Student: The target is an HTH hxlR-type domain-containing protein from Pseudomonadota, with this sequence: MESQKITTIDLGKARRWYLDACGTALAMDLVGERWTLLIARELLLGPRRFGEIRGALEGLSANILTQRLEGMEKAGILRRRTLPSPTNAQVYELTKWGRALEEPIFALSRWAAGSPAHDVTLPLSNGAFMLSLRTMMDGAADPDFAPDLGFRIGGEPFRAQIVNGMLEIERRDPEGADVIFAGEPTNLAATFYGRDPLIESMREGRVTVTGDIVLGQRFVDLFALPVFSND

The starting nanobody is: QVQLVESGGGMVQPGGSLRLSCAASGFIVLSHLMSWVRRAPGKGPEWVSDISIQKGNGYYADSVKGRFTISRDNAKNTLYLQMNSLKPEDTALYYCVKTSGYRGTGSDSWGQGTQVTVSS

Predicted complex (target, then binder):
């Protein structure tokens, strides 16, 4: 059959893409390269400059970041934009379709968090910590618990609110929030997800809380790491 | 699947005490925000208490603070509500609730409830 001569399929094209109609294979073709999903993660909370992305991702070379950003732009996942005068800085920003990667990234994160290989003591970026709160927050049964939350993580500002059981996060000045948490991401993670009581983290200077501490403790209590299950 | 079975309700006089239990199956109580919610006759659901994931801190509605204590037994996978100094306004059907968790991807799970009646 001459269709077997079609087995002379362009091997160059076949080697770059999976020959699989499944959406999983397409996802791997689009975002399966090392760093790509982590770069997308860093952009989920708004546009970032090249240096900000690289600084958040330990071990990412400038050459690799350039290649990933170009590929993601060609695929329609992100766009390059110049901030208006006087800043004039080049930033990278997810498209609407690129922002839709949040749910797949979130699902992978929750699945992987159950692995015995998960080492919660490893470093994480400021944005990664904040996104983990959106990922991991358990819903509150009290419909009136709607705190206005502030964060200063490594000095970077965030503001957050609980809206219909979901955490909405912005890179915005936390001043005036009901409660403001400050600290390095690993110290905050040890408090929210680990064994460090909030009061002890505050006493030891690992976390600073200003404003309504009782409300802050209630917010911290909405978080835990997933319990690993064999069944 | 997920099941929540409340027990321990009954009739008591004002000032009395009851302990409600909620036996859970199909999930681990420790891993979820667990709540007690009550529905008084002719009223909508009223949140009563939460117990925090992992840390075990209890939170309470103003109407029950100081009188009710939420707790759990992780070995028995069971949630409790100790109710002291009961008042007639505490009369309600009490439900154990497992909250859905993150981003509205699931729904809350409710037990069938246990009746608490406070009258002289």
């Amino acid at each position: 059959m001459e269709s077997q001569k079609i087995t002379t399929i362009d091997l160059g094209k076949a080697r770059r893409w999976y020959l699989d109609a499944c959406g999983t294979a397409l996802a791997m073709d689009l975002v399966g390269e090392r760093w790509t999903l982590l770069i997308a993660r860093e952009l989920l909370l708004g546009p970032r400059r090249f240096g900000e992305i690289r600084g958040a991702l330990e071990g990412l070379s400038a050459n690799i970041l350039t290649q990933r950003l170009e590929g993601m732009e060609k695929a329609g996942i992100l766009r390059r934009r110049t901030l208006p005068s006087p800043t004039n800085a080049q930033v990278y920003e997810l498209t609407k379709w690129g922002r839709a990667l949040e749910e797949p990234i979130f699902a992978l994160s929750r699945w992987a968090a159950g692995s015995p290989a998960h080492d919660v003591t490893l470093p994480l970026s400021n944005g990664a910590f904040m996104l983990s709160l959106r990922t991991m927050m358990d819903g509150a049964a009290d419909p009136d618990f709607a705190p206005d939350l502030g964060f200063r993580i490594g000095g970077e500002p965030f503001r957050a609110q609980i809206v219909n059981g979901m955490l909405e996060i912005e890179r915005r000045d936390p001043e005036g929030a009901d409660v403001i948490f400050a600290g390095e991401p690993t110290n905050l993670a040890a408090t929210f997800y680990g064994r460090d009581p909030l009061i002890e983290s505050m006493r030891e200077g690992r976390v600073t809380v200003t404003g309504d501490i009782v409300l802050g403790q209630r917010f911290v209590d909405l978080f835990a790491l997933p319990v690993f299950s064999n069944d | 699947q997920v099941q929540l079975v409340e027990s321990g309700g009954g009739m008591v006089q004002p000032g009395g005490s009851l302990r409600l239990s909620c036996a859970a199956s199909g999930f681990i109580v420790l891993s979820h925000l667990m709540s007690w919610v009550r529905r008084a006759p002719g009223k909508g659901p009223e949140w009563v208490s939460d117990i925090s994931i992992q840390k075990g801190n209890g939170y309470y509605a103003d109407s029950v603070k100081g009188r009710f204590t939420i707790s759990r037994d992780n070995a028995k996978n069971t949630l409790y509500l100790q109710m002291n100094s009961l008042k007639p306004e505490d009369t309600a059907l009490y439900y154990c609730v497992k909250t859905s968790g993150y981003r509205g991807t699931g729904s809350d799970s409710w037990g069938q409830g246990t009746q608490v009646t406070v009258s002289s």

Tutor: All structures and binding outcomes here are predictions, with no affinity measurements behind them.

Student: Numbering sequentially along each chain, what does Y102L in the binder's CDR3 do?

Tutor: It is predicted to bind worse than the start, so Tyr102 stays. Leucine gives up the aromatic ring and hydroxyl, but neither design is placed reliably on the target, so contacts cannot explain the difference.

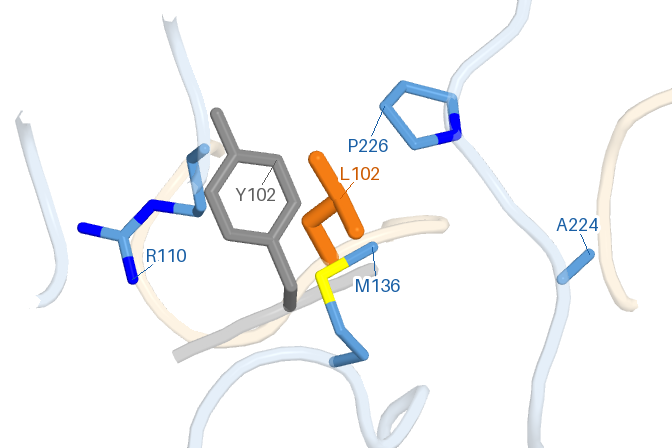
Y102L near target Arg110, Met136 and Pro226, with the old binder laid onto the new pose, the old side chain gray, the new one orange and target residues blue. These views use one predicted model apiece and draw its polar contacts as dashes; only those that persist from model to model count as bonds in the text.

Student: What about S31N, in CDR1?

Tutor: Predicted affinity increases greatly, making this the best design so far. With serine the complex has no dependable pose. Asn31 rests against target Pro226 and Val227 and hydrogen-bonds to the Val227 backbone. Its amide probably reaches a backbone group that the shorter serine cannot, helping to anchor the loop. S31N is carried forward.

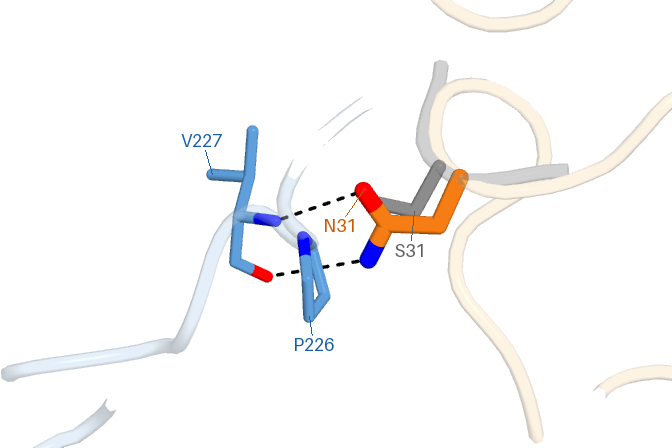
S31N beside target Pro226 and Val227.

Student: And N57R, in CDR2?

Tutor: Predicted affinity is about the same, so Asn57 stays. The asparagine touches and hydrogen-bonds to target Asp221, while arginine forms a salt bridge there and also reaches target Gln217. Elsewhere, binder Leu30 gains contact with target Val227, and binder Tyr102 loses target Met136. These exchanges may simply cancel out.

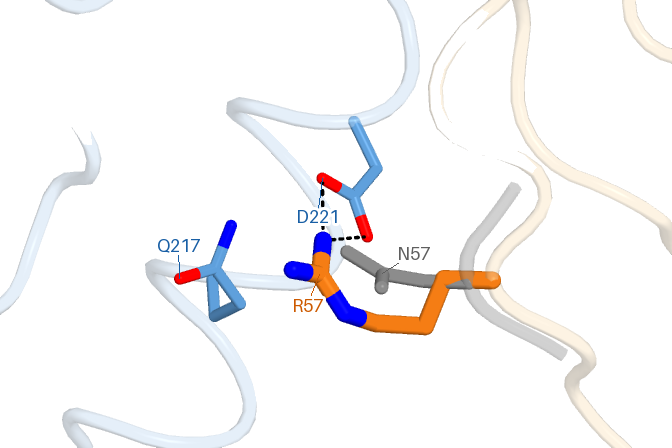
N57R with target Gln217 and Asp221.

Student: How does R103G in CDR3 fare?

Tutor: It is computed to be unfavorable and is dropped. Binder Arg103 forms a salt bridge with target Glu103 and lies against the target's Phe106, Arg134, Thr135 and Met166. Glycine offers only a hydrogen bond between its backbone and that of target Met137. Arginine's charge pairing and long packing surface apparently outweigh any repulsion from nearby target Arg110.

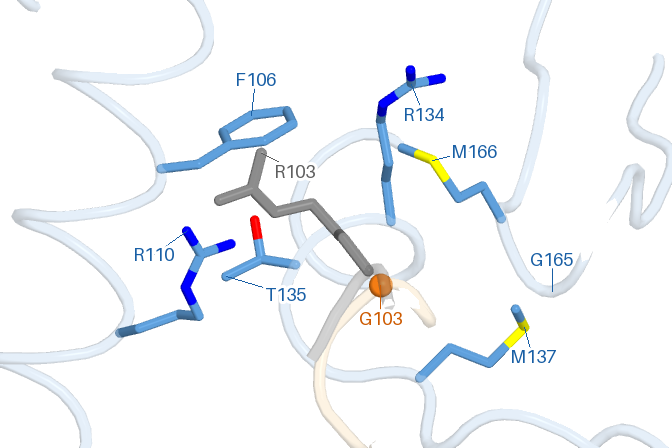
R103G among target Phe106, Arg110, Arg134, Thr135, Met137 and Met166.

Student: What happens with N31K?

Tutor: This variant is predicted to bind far more weakly, so Asn31 remains. Where asparagine holds target Pro226 and Val227, lysine leaves the binder without a reliable placement. Taken with the serine result, this suggests that the site suits a compact amide, and that added length or polarity alone is insufficient.

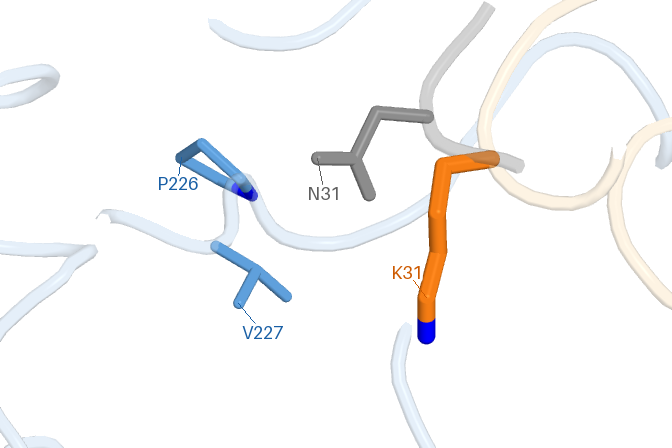
N31K beside target Pro226 and Val227.

Student: What does V29F do in CDR1?

Tutor: It is predicted to bind much more tightly, and joins S31N in the best design so far. Neither valine nor phenylalanine makes lasting contact with the target here, but other contacts shift. Binder Leu30 gains target Val227, and binder Thr99 gains target Ala141. The binder's Leu33, Gln54 and Tyr102 lose packing against target Ala140, Ala224 and Met136, respectively. The ring may fill space within the nanobody and brace CDR1, though the contacts alone do not explain so large an effect.

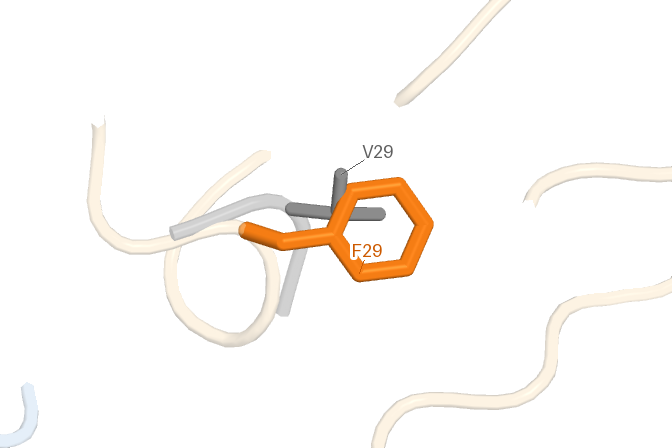
V29F, with no target residue close enough to be drawn.

Student: And D108N, in CDR3?

Tutor: Predicted affinity increases, so the best design so far becomes V29F/S31N/D108N. Asp108 has no persistent target contact, and Asn108 only grazes target Ala140. Binder Trp47 gains packing against target Arg218. Binder Thr99 shifts from target Gly139 and Ala141 to Ala140, while binder Ser100 takes over its hydrogen bond to the Gly139 backbone. Removing a negative charge may let CDR3 settle better beside this acidic target loop.

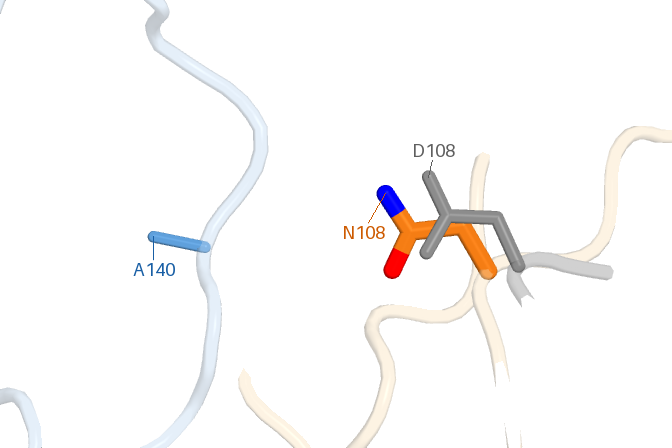
D108N near target Ala140.

Student: How about L33K, in CDR1?

Tutor: That is predicted to bind worse, and Leu33 is kept. Both residues hydrogen-bond through their backbone to target Asp138. Lysine gives up leucine's packing on that aspartate, instead touching target Leu222 and bonding to the target's Gly139 backbone. Binder Trp47, Thr99 and Ser100 lose the contacts they gained with D108N, so accommodating lysine seems to disturb the surrounding interface.

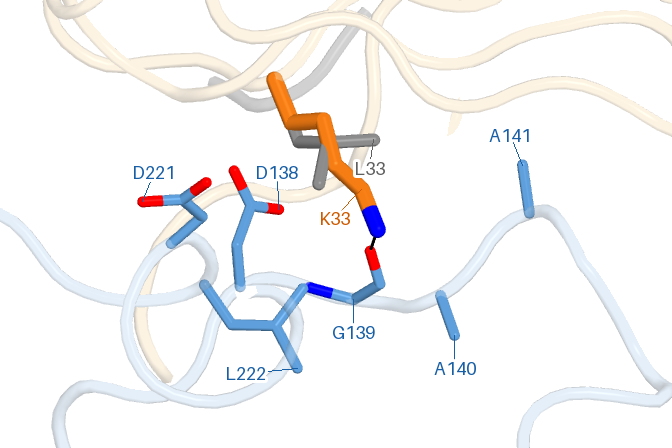
L33K with target Asp138, Gly139, Ala140 and Leu222.

Student: What is the effect of I28L, also in CDR1?

Tutor: Predicted affinity is essentially unchanged, and Ile28 stays. Either side chain only brushes target Val227 and Ser229. At this edge of the interface, the branching of a hydrophobic side chain seems to matter little.

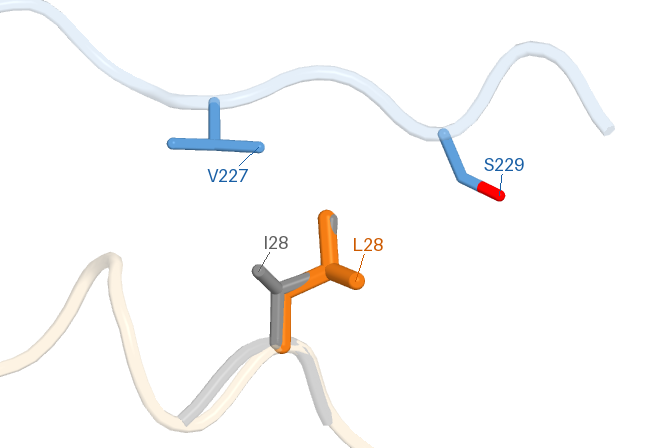
I28L near target Val227 and Ser229.

Student: And T99Y, in CDR3?

Tutor: Predicted affinity decreases, so Thr99 is retained. Threonine hydrogen-bonds to target Asp138 and sits against Ala140, whereas tyrosine rests on target Ala141 without that bond. The binder's Ser100 and Arg103 also lose hydrogen bonds to the backbones of target Gly139 and Thr135, and binder Tyr102 leaves target Pro226. The bulky ring probably displaces much of the loop.

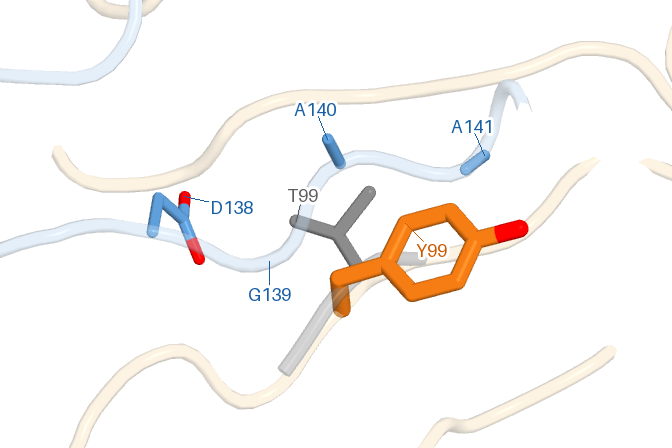
T99Y beside target Asp138, Gly139, Ala140 and Ala141.

Student: What does S52R in CDR2 give?

Tutor: It is computed to be strongly unfavorable and is not kept. Ser52 fits against target Asp221. Arginine preserves that contact and adds a salt bridge to target Asp138, but binder Ile53 loses its packing on Asp138, and binder Trp47 and Asp50 lose their hold on target Arg218. The new charge pair apparently cannot repay the disruption caused by a much larger side chain.

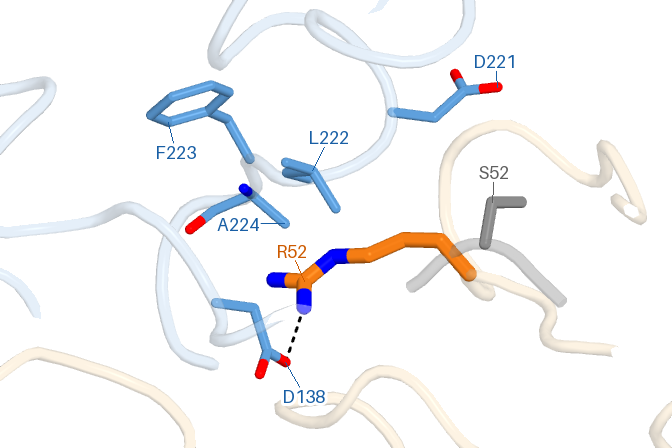
S52R with target Asp138, Asp221 and Leu222.

Student: What about D50F, in the same CDR?

Tutor: Predicted affinity decreases sharply, so Asp50 stays. Its salt bridge to target Arg218 is replaced by phenylalanine packing against target Ala141, Asp142 and Leu222. Binder Leu33 and Trp47 rearrange their contacts, with Leu33 losing its backbone bond to target Asp138, and binder Leu30 comes off target Val227. Extra hydrophobic surface seems a poor substitute for the charge pair here.

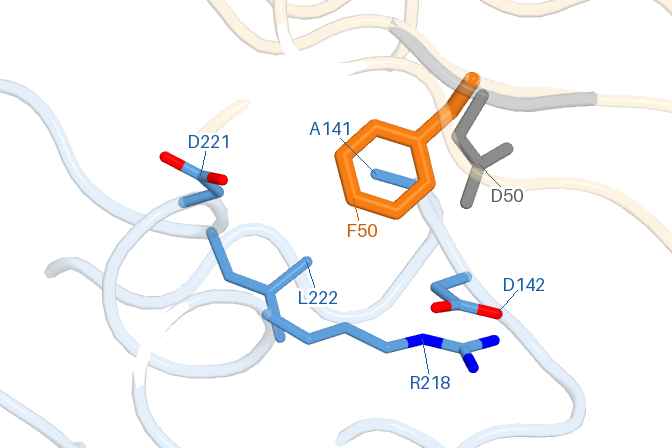
D50F among target Ala141, Asp142, Arg218 and Leu222.

Student: How does S52V compare with the best design so far?

Tutor: It is predicted to bind more weakly, leaving Ser52 in place. Valine contacts target Leu222 instead of Asp221. Binder Lys55 gains hydrogen bonds to the backbones of target Phe192 and Val220, but binder Trp47, Asp50 and Ile53 lose the same contacts as with S52R. Both substitutions suggest that this position needs a small residue for its neighbors to reach their partners.

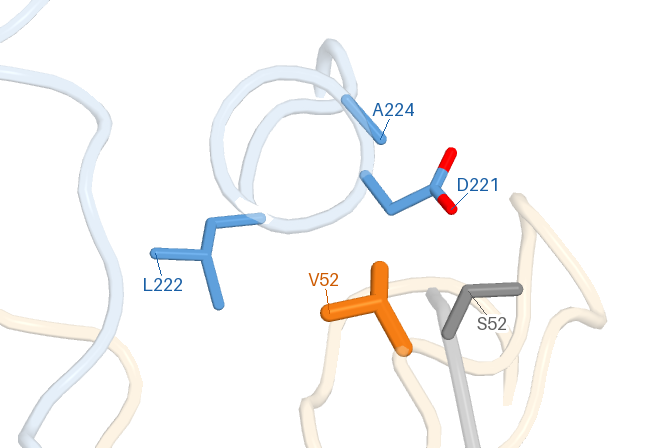
S52V near target Asp221, Leu222 and Ala224.

Student: And Y59R, further along CDR2?

Tutor: This variant is predicted to bind far worse, so Tyr59 remains. Tyrosine lies against target Arg218 and Asp221 and hydrogen-bonds to the latter. With arginine, no trustworthy pose emerges. A neutral ring with a hydroxyl can suit both charged partners, whereas a positive side chain might be repelled by Arg218.

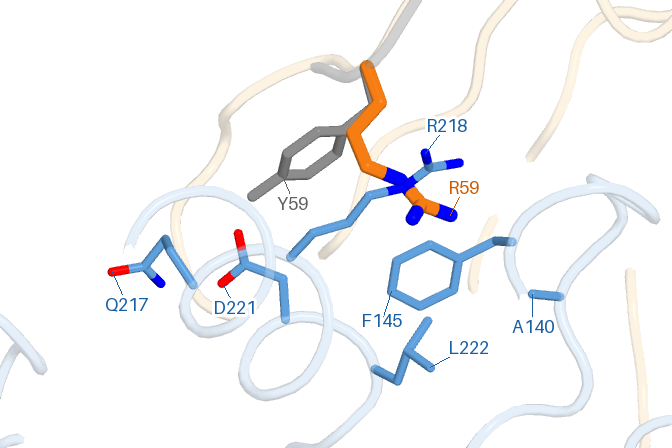
Y59R near target Arg218 and Asp221, with the variant laid onto the earlier design's pose.

Student: What happens with G101F, in CDR3?

Tutor: The substitution is computed to be unfavorable and is set aside. The Gly101 backbone hydrogen-bonds to target Asp138, while phenylalanine loses that bond and only skims target Met137 and Gly139. Binder Thr99 moves back to Gly139, and the Trp47, Thr99 and Ser100 contacts gained with D108N disappear. A side chain here may prevent the loop's close approach.

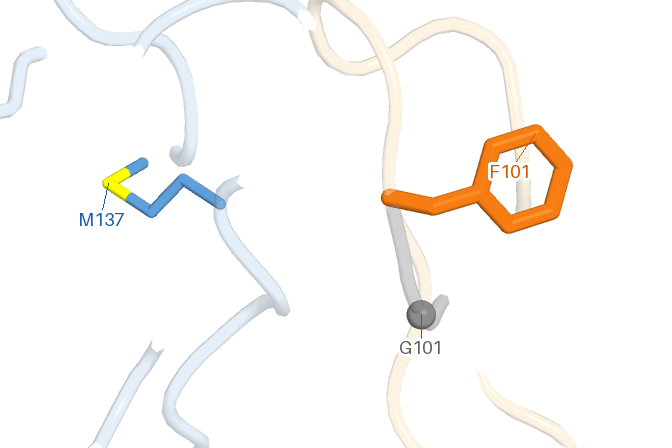
G101F near target Met137, with the old binder laid onto the new pose.

Student: What about L33H, in CDR1?

Tutor: Predicted affinity decreases greatly, so Leu33 stays. Like leucine, histidine touches target Asp138 and bonds to it through the backbone, so the local contacts do not explain the result. Elsewhere, binder Lys55 loses its salt bridge to target Asp221, and binder Trp47 and Ile53 lose packing on target Arg218 and Leu222. As with lysine, a more polar, differently shaped residue may unsettle its neighbors.

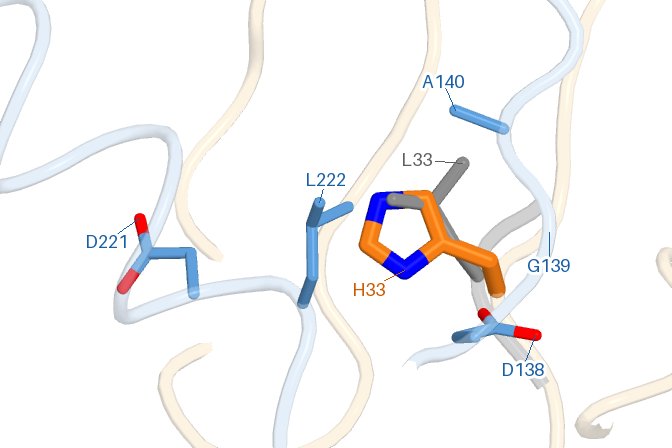
L33H with target Asp138, Gly139, Asp221 and Leu222.

Student: And G101P?

Tutor: It is predicted to bind worse, and Gly101 is kept. Proline lacks a backbone NH, and it loses glycine's hydrogen bond to target Asp138, making only glancing contact with that residue and target Met137. Binder Tyr102 loses target Pro226, and binder Arg103 loses its backbone bond to target Arg110. Since phenylalanine has an NH and also loses the Asp138 bond, glycine's small size and flexibility are probably what matter.

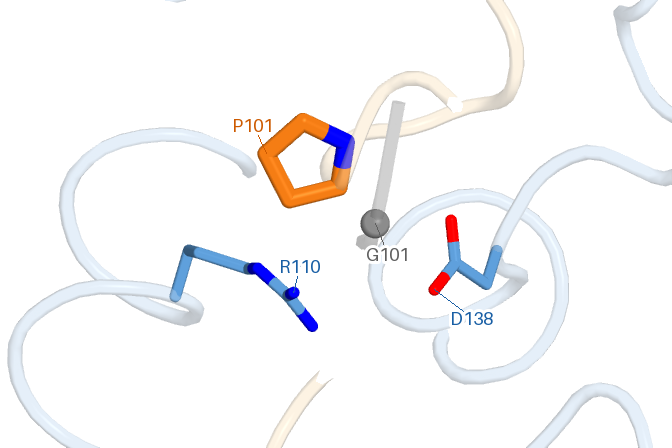
G101P near target Arg110 and Asp138.

Student: Which design is best overall?

Tutor: V29F/S31N/D108N, which is predicted to bind far more tightly than the start and has a confidently modelled interface. Its sequence is: QVQLVESGGGMVQPGGSLRLSCAASGFIFLNHLMSWVRRAPGKGPEWVSDISIQKGNGYYADSVKGRFTISRDNAKNTLYLQMNSLKPEDTALYYCVKTSGYRGTGSNSWGQGTQVTVSS

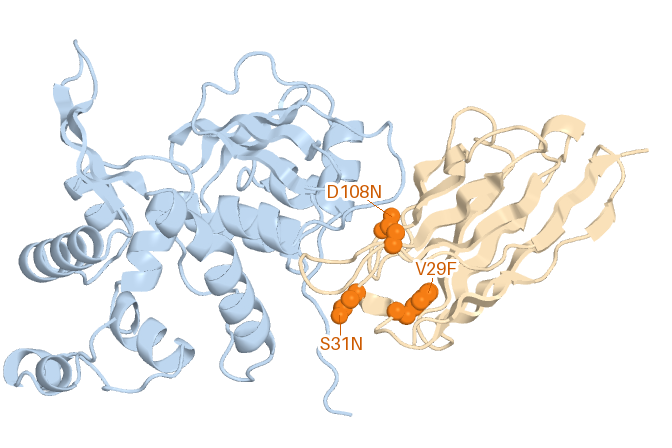
The whole final complex, with the target pale blue, the binder pale orange and the V29F/S31N/D108N side chains as orange spheres.

Student: So what does this target want from a binder?

Tutor: In CDR1, the predictions favor a compact amide at position 31 to meet the target's Val227 backbone, phenylalanine at 29, probably as internal support, and leucine at 33 against target Asp138.

In CDR2, they favor an acid at 50 to pair with target Arg218, a small serine at 52, and tyrosine at 59 spanning target Arg218 and Asp221.

In CDR3, they favor small residues, Thr99 and Gly101, that hydrogen-bond to target Asp138. Aromatic Tyr102 lies against target Arg110, Met136 and Pro226, and the long, positive Arg103 pairs with target Glu102 and Glu103 in the final model. Neutral asparagine is preferred over aspartate at binder position 108.

Binder positions 28 and 57 tolerate the substitutions tried. The predictions argue against added bulk at 52, 99 and 101, proline at 101, positive charge at 31, 33 and 59, and histidine at 33. They also disfavor gaining a new contact at the cost of the existing network around target Asp138, Arg218 and Asp221.